Antibody replacements against a Buchnera aphidicola peptidoglycan DD-metalloendopeptidase family protein

The target was a peptidoglycan DD-metalloendopeptidase family protein from Buchnera aphidicola: MKFFYNYSIKNDGIEISGTQGQSIFASSKGKVVYIGDIFKIYGKLIIIKHDNNYLSIYGFNKNIFVKLNDQVYENQKISTMGYSNNNLAKLYFEIRFQGNPINLLNLFPNIRLKKY

The starting antibody Fv, with heavy (HC) and light (LC) chains each numbered sequentially, was: VH: QVQLQQSDAELVKPGASVKISCKASGYTFPNNYLHWVKQKPEQGLEWIGYINLNNGNTKYNEKFKGKATLTADKSSSTAYMQLNSLTSEDSAVYFCKMNTYSYWGQGTTLTVSS VL: DIVMTQSQKFMSTSLGNRVSVTCKASQNIELFVAWFQQKPGQSPKTLIYSADTRFSGVPDRFTGSGSGTDFTLTINNVQSEDLAEYFCQQNLFSPQTFGGGTKLEIK

The predicted pose of the binder on its target:
Amino acid sequence: MKFFYNYSIKNDGIEISGTQGQSIFASSKGKVVYIGDIFKIYGKLIIIKHDNNYLSIYGFNKNIFVKLNDQVYENQKISTMGYSNNNLAKLYFEIRFQGNPINLLNLFPNIRLKKY
Amino acid sequence: QVQLQQSDAELVKPGASVKISCKASGYTFPNNYLHWVKQKPEQGLEWIGYINLNNGNTKYNEKFKGKATLTADKSSSTAYMQLNSLTSEDSAVYFCKMNTYSYWGQGTTLTVSS
Amino acid sequence: DIVMTQSQKFMSTSLGNRVSVTCKASQNIELFVAWFQQKPGQSPKTLIYSADTRFSGVPDRFTGSGSGTDFTLTINNVQSEDLAEYFCQQNLFSPQTFGGGTKLEIK
């Protein structure tokens, strides 16, 4: 996962601003364990399992280039950025530790981030 | 090893308030979300909410807003849950749990009896 | 609120058997289910999270499966210490919600 410059805190994750069609990369190596869009609040989702403790969740994808059970490498292009429910070009990003959402800012205290 | 130690059982009268504590030790950052769960006999488990032990931010199940108030003392790594305006429906075992480990606190039995 | 339904409140089995505890969500929760074990007189213990991932130290005979709305905890080679109540929980939507529990008896 690249550190992001512009973000806002939303629910248990962050929303990262960008341009529609912008490349989205896997934050670490892992296995794709979910692709779907049943929950409209996050649009098209990708979920990647990195180990027994961590999942990463990528929302608002436009085009998805990975399939269920694919192995991905760190920084592999997995999708392109789509629109949020507010019609803004965004990525929703969340990390879960042992099934529970964690506060990303506590994990990355040295990240230079600008809040909208 | 993470350990959660809860305060002793309480017997209280209707209308009173009670404050239950949960002391956390051995946990590591970022595993600082502490959840509270209510268990009534034969009615199962209900999630009350959580508190971030570092900054005090909370999230509540709407059913417990006004009933429960979650606070924390960062210096002692202790979370508190205050329950107000107690009725017999508040009689239960109350558990604390951290996001990140298998075992929960030992539970605190609250009995509200007239 | 998401209703988590465990249709069997009681199950009985013999040592060495395989049992399956089921849980149905009232709407799609993807893989965001956890399973807990509560032995008589004890606090709950997490067995499985994210539908199929065993928590550290949980024996291999416990497996989780399912996605969407239908989830299963399978206990292979049931041991006497598996006498307990088993709960599912979803944590995708607030408030987090639990199933009603399934008590496993060993005869």
């Amino acid at each position: 996962m690249k550190f992001f410059y512009n973000y806002s805190i939303k629910n248990d994750g962050i929303e990262i601003s960008g341009t529609q069609g912008q490349s989205i990369f896997a934050s670490s190596k892992g296995k794709v364990v979910y692709i779907g869009d049943i929950f409209k609040i996050y649009g098209k989702l990708i979920i990647i399992k990195h180990d027994n403790n961590y999942l990463s969740i990528y929302g608002f994808n436009k085009n998805i280039f990975v399939k269920l059970n694919d192995q991905v490498y760190e920084n592999q292009k997995i999708s392109t950025m789509g629109y949020s429910n507010n019609n803004l070009a965004k990525l929703y990003f969340e990390i879960r530790f042992q099934g529970n959402p964690i506060n990303l800012l506590n994990l990355f205290p040295n990240i230079r981030l600008k809040k909208y | 090893q993470v350990q959660l130690q809860q305060s002793d059982a309480e017997l209280v009268k209707p209308g009173a308030s009670v404050k239950i504590s949960c002391k956390a030790s051995g946990y590591t950052f970022p595993n600082n979300y502490l959840h509270w769960v209510k268990q009534k006999p034969e009615q199962g488990l209900e999630w009350i909410g959580y508190i971030n032990l570092n900054n005090g931010n909370t999230k509540y199940n709407e059913k417990f807003k006004g009933k429960a108030t979650l606070t924390a003392d960062k210096s002692s790594s202790t979370a508190y849950m205050q329950l107000n305006s107690l009725t017999s429906e508040d009689s239960a075992v109350y558990f604390c749990k951290m996001n990140t480990y298998s075992y929960w606190g030992q539970g605190t039995t609250l009995t509200v009896s007239s | 609120d998401i209703v988590m339904t465990q249709s069997q409140k009681f199950m009985s089995t013999s040592l060495g058997n395989r049992v399956s505890v089921t849980c149905k969500a009232s709407q799609n929760i993807e893989l965001f289910v956890a399973w807990f074990q509560q032995k008589p007189g004890q606090s709950p213990k997490t067995l499985i999270y994210s539908a199929d991932t065993r928590f550290s130290g949980v024996p291999d005979r416990f497996t989780g499966s399912g996605s969407g709305t239908d989830f299963t905890l399978t206990i292979n080679n049931v041991q006497s210490e598996d006498l307990a109540e088993y709960f599912c929980q979803q944590n995708l939507f607030s408030p987090q919600t639990f199933g009603g529990g399934t008590k496993l008896e060993i005869k």

All structures, and every judgment of whether binding rose, fell or held steady, were computed rather than measured.

The first mutant combined HC p.Tyr33Phe with LC p.Phe55Val and was predicted to leave binding about the same. HC Phe33 rested against target Ile102 and Asn103 just as the tyrosine had, suggesting that the hydroxyl added little here. LC Phe55 had only grazed target Gln98, and valine made no lasting contact. The starting design remained the incumbent, the best design so far.

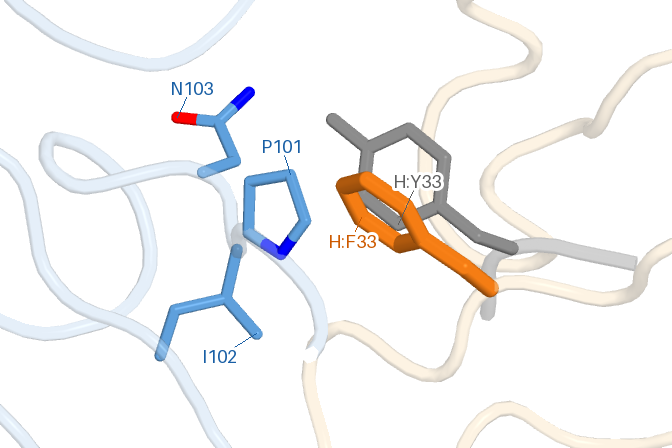
HC p.Tyr33Phe beside target Pro101, Ile102 and Asn103, with the old side chain gray, the new one orange and the target residues blue. Each close-up shows one of several predicted models, with close polar atoms joined by dashes; the discussion ignores those that don't recur across predictions.

LC p.Tyr49Asp with LC p.Ser50Thr underperformed in silico and was dropped. LC Tyr49, a framework residue, had hydrogen-bonded to the backbone of target Asn52 and lain against Asn52 and Gln98, while LC Ser50 had no stable partner. Losing the aromatic ring was the likelier cause, but the mutant could not be placed reliably on the target.

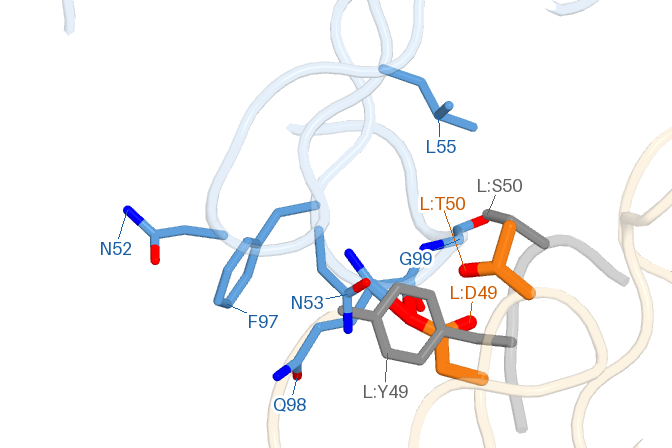
LC p.Tyr49Asp and LC p.Ser50Thr near target Asn52, Leu55 and Gln98.

LC p.Leu31Ala, in CDR-L1, was predicted to diminish binding, so the incumbent stood. The leucine had covered Val33 on a target strand. The mutant's binding position was uncertain, though alanine was plausibly too short to preserve that hydrophobic contact.

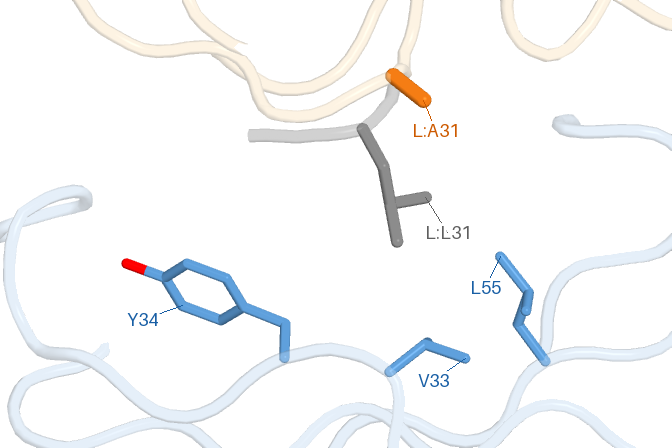
LC p.Leu31Ala with target Val33, Tyr34 and Leu55.

HC p.Ser102His with LC p.Leu92Ile was predicted to boost binding greatly, and this mutant became the incumbent. In CDR-H3, serine had made no steady contact, whereas histidine leaned on target Gln98 and hydrogen-bonded to its backbone and to target Asn100. LC Ile92 met target Phe39 as leucine had. The antibody also shifted, and HC Phe29 left target Asn106. Histidine's reach and polar ring offered an appealing explanation, but neither replacement was tested alone.

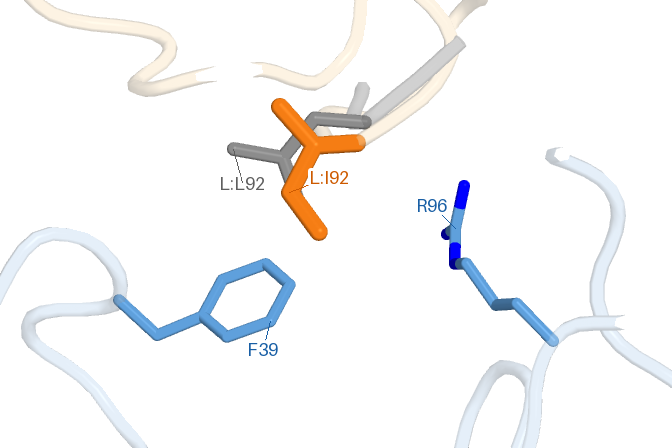
LC p.Leu92Ile beside target Phe39 and Arg96.

Pairing HC p.Tyr50Arg with LC p.Asn28Phe was computed to be roughly neutral, and neither was kept. Arginine exchanged the tyrosine's hydrogen bond to target Asp12 for a salt bridge and also bonded to the backbone of target Asn11. LC Phe28 settled against target Tyr34 and Ile38, where asparagine had only brushed Ile38. The added contacts did not explain the flat result.

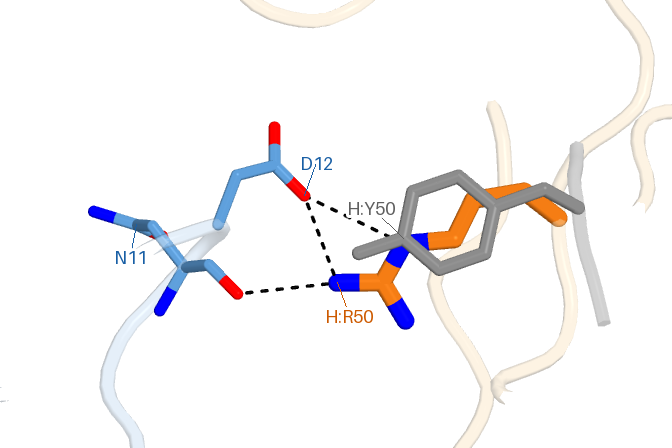
HC p.Tyr50Arg with target Asn11 and Asp12.

HC p.Tyr33Asn performed about as well in silico as the incumbent, which stayed. Asparagine gave up the ring's packing against target Ile102 and Asn103 and found no lasting substitute, so that CDR-H1 contact apparently contributed little in this background.

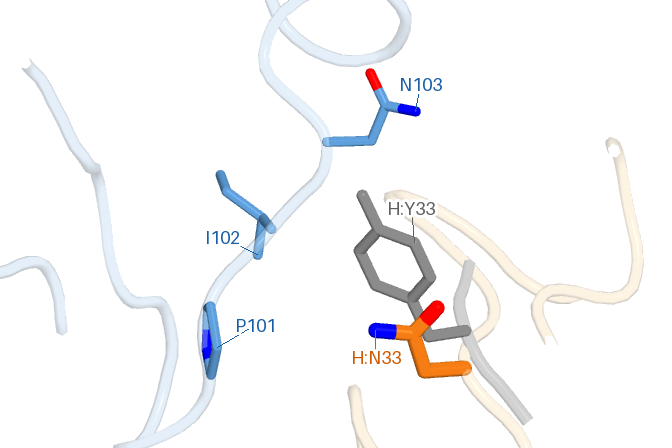
HC p.Tyr33Asn near target Pro101, Ile102 and Asn103.

The mutant carrying LC p.Phe32Gln and LC p.Ser50Ile was far less likely to bind, by the model, and was set aside. LC Phe32 had nestled against Ile47, Leu55, Ile57 and Arg96 on the target's strands, while LC Ser50 had skimmed target Leu55 and Gly99. No trustworthy arrangement emerged for the mutant. A polar amide probably suited that largely hydrophobic patch poorly, although the isoleucine could have contributed.

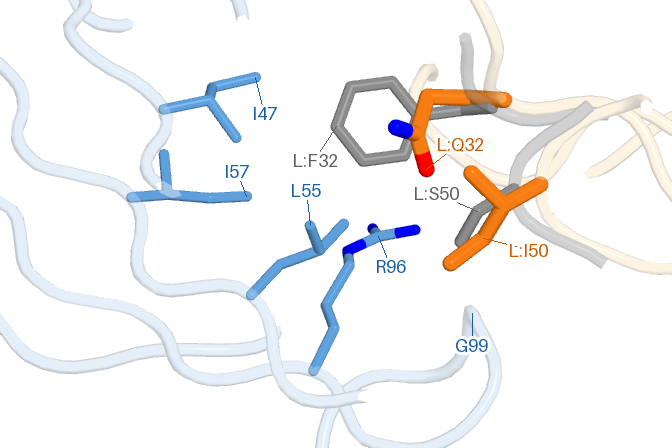
LC p.Phe32Gln and LC p.Ser50Ile among target Ile47, Leu55, Ile57, Arg96 and Gly99.

On its own, LC p.Phe32Leu was predicted to impair binding severely and was not adopted. Of the ring's contacts, leucine retained only a faint touch on target Leu55, and LC Thr53 lost its hydrogen bond to target Lys49. Hydrophobicity alone seemed insufficient, with the site apparently needing phenylalanine's size and flat shape.

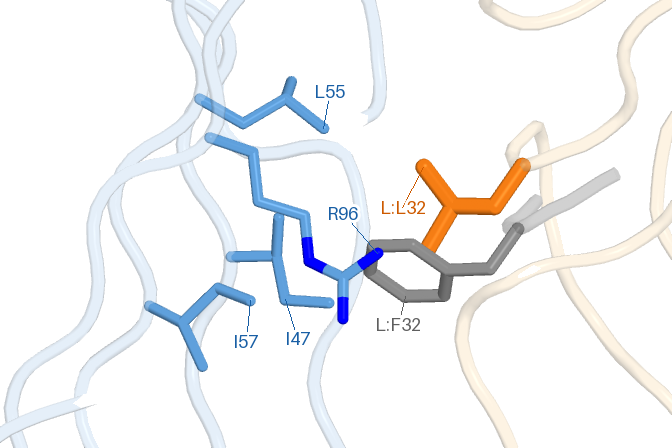
LC p.Phe32Leu with target Ile47, Leu55, Ile57 and Arg96.

LC p.Glu30Ile outperformed the incumbent in silico and took its place. Glutamate had lain against target Tyr34 only, but isoleucine also reached Ile38, Phe39 and Ile47. A branched hydrocarbon presumably matched this nonpolar surface better than a carboxylate, which is costly to strip of water. Elsewhere, LC Asn28 closed onto target Ile38 as LC Phe93 left it, and HC Tyr50 lost its bond to target Asp12.

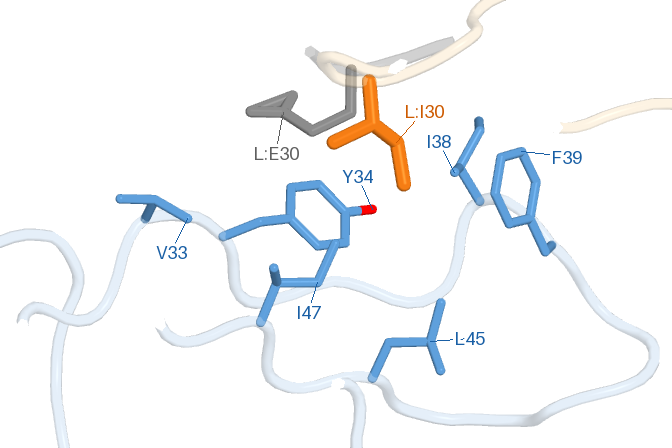
LC p.Glu30Ile among target Tyr34, Ile38, Phe39 and Ile47.

Together, HC p.Asn52Asp and LC p.Ser94Tyr were predicted to improve binding, and both were carried forward. In CDR-H2, aspartate turned glancing contacts with target Asn103 and Asn106 into hydrogen bonds, consistent with a carboxylate being a good acceptor for amide donors. In CDR-L3, tyrosine lay against target Asp12 and hydrogen-bonded to it, where serine had no steady partner. HC Asn99 lost a bond to the backbone of target Pro101. Either replacement, or both, could have supplied the gain.

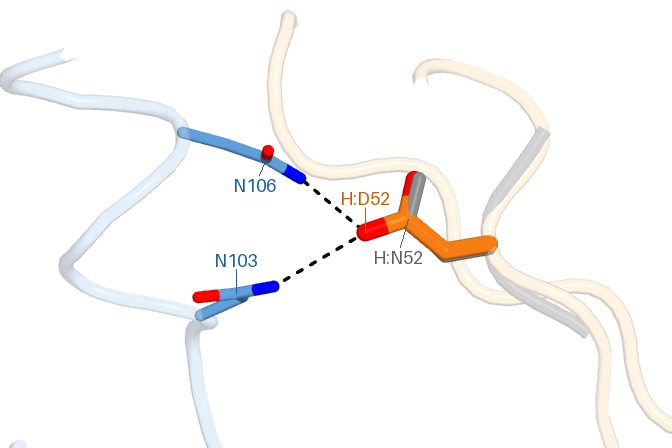
HC p.Asn52Asp beside target Asn103 and Asn106.

HC p.Tyr33Ser with LC p.Asn91Ser was computed to be unfavorable, leaving the incumbent in place. HC Ser33 lost the tyrosine's packing and hydrogen bond with target Asn103. LC Ser91 kept the backbone-mediated bonds with target Arg96 and Gly99, but lacked asparagine's further bonds to Arg96 and Asn100. The link between LC Thr53 and target Lys49 also disappeared. New bonds from HC Asn99 to target Asn100 and from HC Thr100 to the target Pro101 backbone evidently did not compensate.

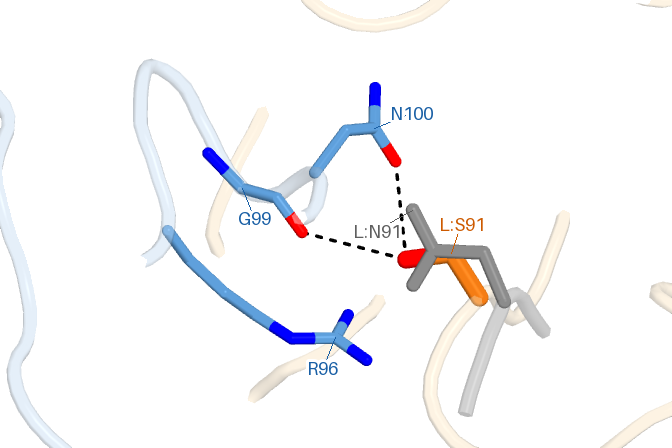
LC p.Asn91Ser with target Arg96, Gly99 and Asn100.

The combination of HC p.His102Phe and LC p.Asn28Asp underperformed in silico and was discarded. Phenylalanine still rested on target Gln98 but, lacking ring nitrogens, could not reproduce histidine's hydrogen bonds. LC Asp28 loosened its hold on target Ile38, and packing changed elsewhere, with HC Asn31 leaving target Leu107. The missing polar bonds were a plausible cause, though not an isolated one.

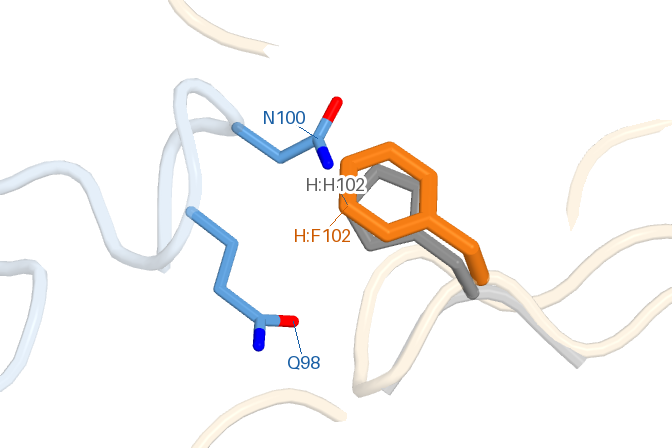
HC p.His102Phe beside target Gln98 and Asn100.

HC p.Tyr101Phe plus LC p.Phe32Asp was predicted to diminish binding sharply, and the incumbent held. HC Phe101 lost the tyrosine's packing against target Phe97 and its backbone hydrogen bond to target Gln98. LC Asp32 formed a salt bridge with target Arg96 but abandoned Phe39, Ile47 and Ile57, while LC Ile30 came away from target Phe39 and Ile47. The charge pair seemed a poor trade for aromatic packing, though the HC replacement may have shared the blame.

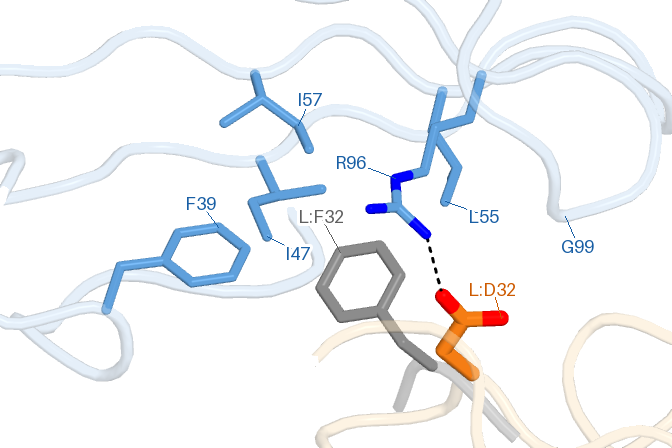
LC p.Phe32Asp among target Phe39, Ile47, Ile57 and Arg96.

With HC p.His102Trp and LC p.Ile30Trp, the antibody was less likely to bind, by the model, so neither was retained. HC Trp102 kept the bond to the target Gln98 backbone but merely pressed against target Asn100. LC Trp30 held target Tyr34 and Ile47 and gained Val33, at the expense of Ile38 and Phe39. HC Asn99 regained its bond to target Pro101, while other packing, including LC Phe32 against target Ile57, was lost. One or both indoles may have been too bulky.

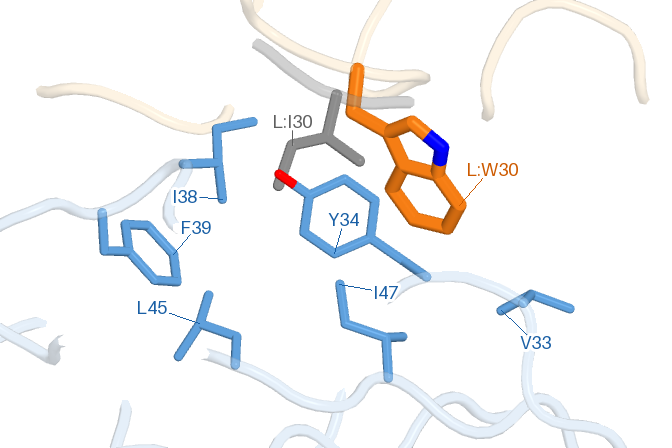
LC p.Ile30Trp with target Val33, Tyr34, Ile38, Phe39 and Ile47.

LC p.Asn91Ser, this time alone, was predicted to impair binding and was not kept. Only its backbone hydrogen bond to target Arg96 survived, while the other bonds to target Arg96, Gly99 and Asn100 vanished. LC Phe32 also left target Ile57, and LC Tyr49 left target Gly99. This replacement was thus unfavorable without any change at HC Tyr33, probably because serine lacked the amide's reach and bonding capacity.

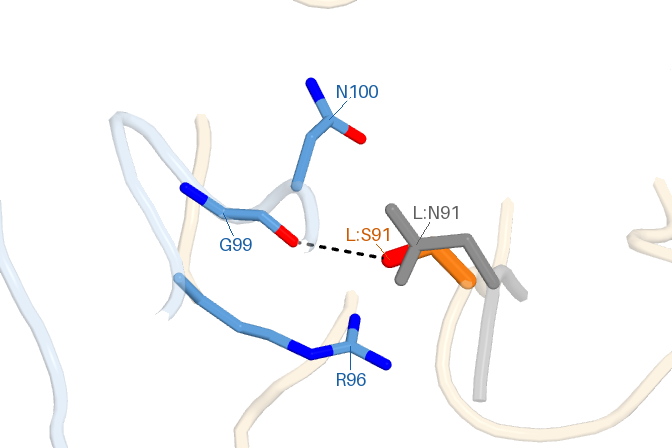
LC p.Asn91Ser near target Arg96, Gly99 and Asn100.

The best design overall carried HC p.Asn52Asp, HC p.Ser102His, LC p.Glu30Ile, LC p.Leu92Ile and LC p.Ser94Tyr. It far outperformed the starting antibody in silico, and its interface was modelled with confidence.

Its sequence was: VH: QVQLQQSDAELVKPGASVKISCKASGYTFPNNYLHWVKQKPEQGLEWIGYIDLNNGNTKYNEKFKGKATLTADKSSSTAYMQLNSLTSEDSAVYFCKMNTYHYWGQGTTLTVSS VL: DIVMTQSQKFMSTSLGNRVSVTCKASQNIILFVAWFQQKPGQSPKTLIYSADTRFSGVPDRFTGSGSGTDFTLTINNVQSEDLAEYFCQQNIFYPQTFGGGTKLEIK

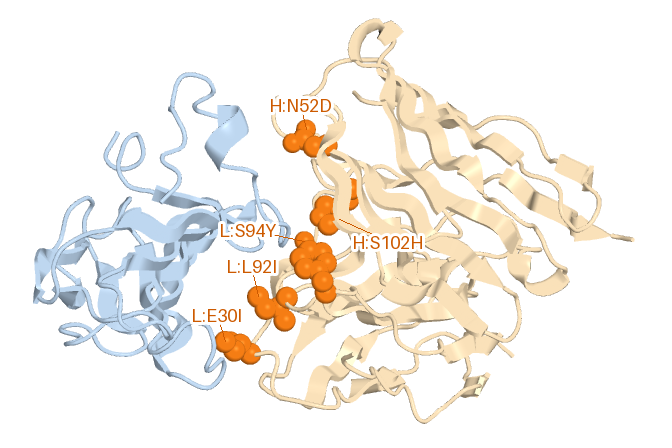
The whole final complex, with the target pale blue, the binder pale orange and side chains that differ from the start as orange spheres.

Taken together, the predictions favored a well-fitted hydrophobic CDR-L1 over target Tyr34, Ile38, Phe39, Ile47 and Ile57. The clearest preferences, each supported by a lone replacement, were isoleucine over glutamate at LC 30, leucine over alanine at LC 31 and aromatic phenylalanine over leucine at LC 32. Beside that patch, the target stretch from Arg96 to Asn100 favored polar partners able to reach it, namely LC Asn91 and, on evidence from paired replacements only, HC His102.

The predictions also favored HC Asp52 and LC Tyr94 as a pair, hydrogen-bonding to the target's Asn103 and Asn106 and to its Asp12, respectively. Support for keeping the tyrosines at LC 49 and HC 101 was more tentative, while HC 33 tolerated phenylalanine or asparagine in the backgrounds tried. What the predictions advised against was trading the LC Phe32 ring for a smaller or charged group, shortening LC Leu31 or LC Asn91, placing tryptophan at both LC 30 and HC 102, and assuming that a new salt bridge would by itself improve computed binding.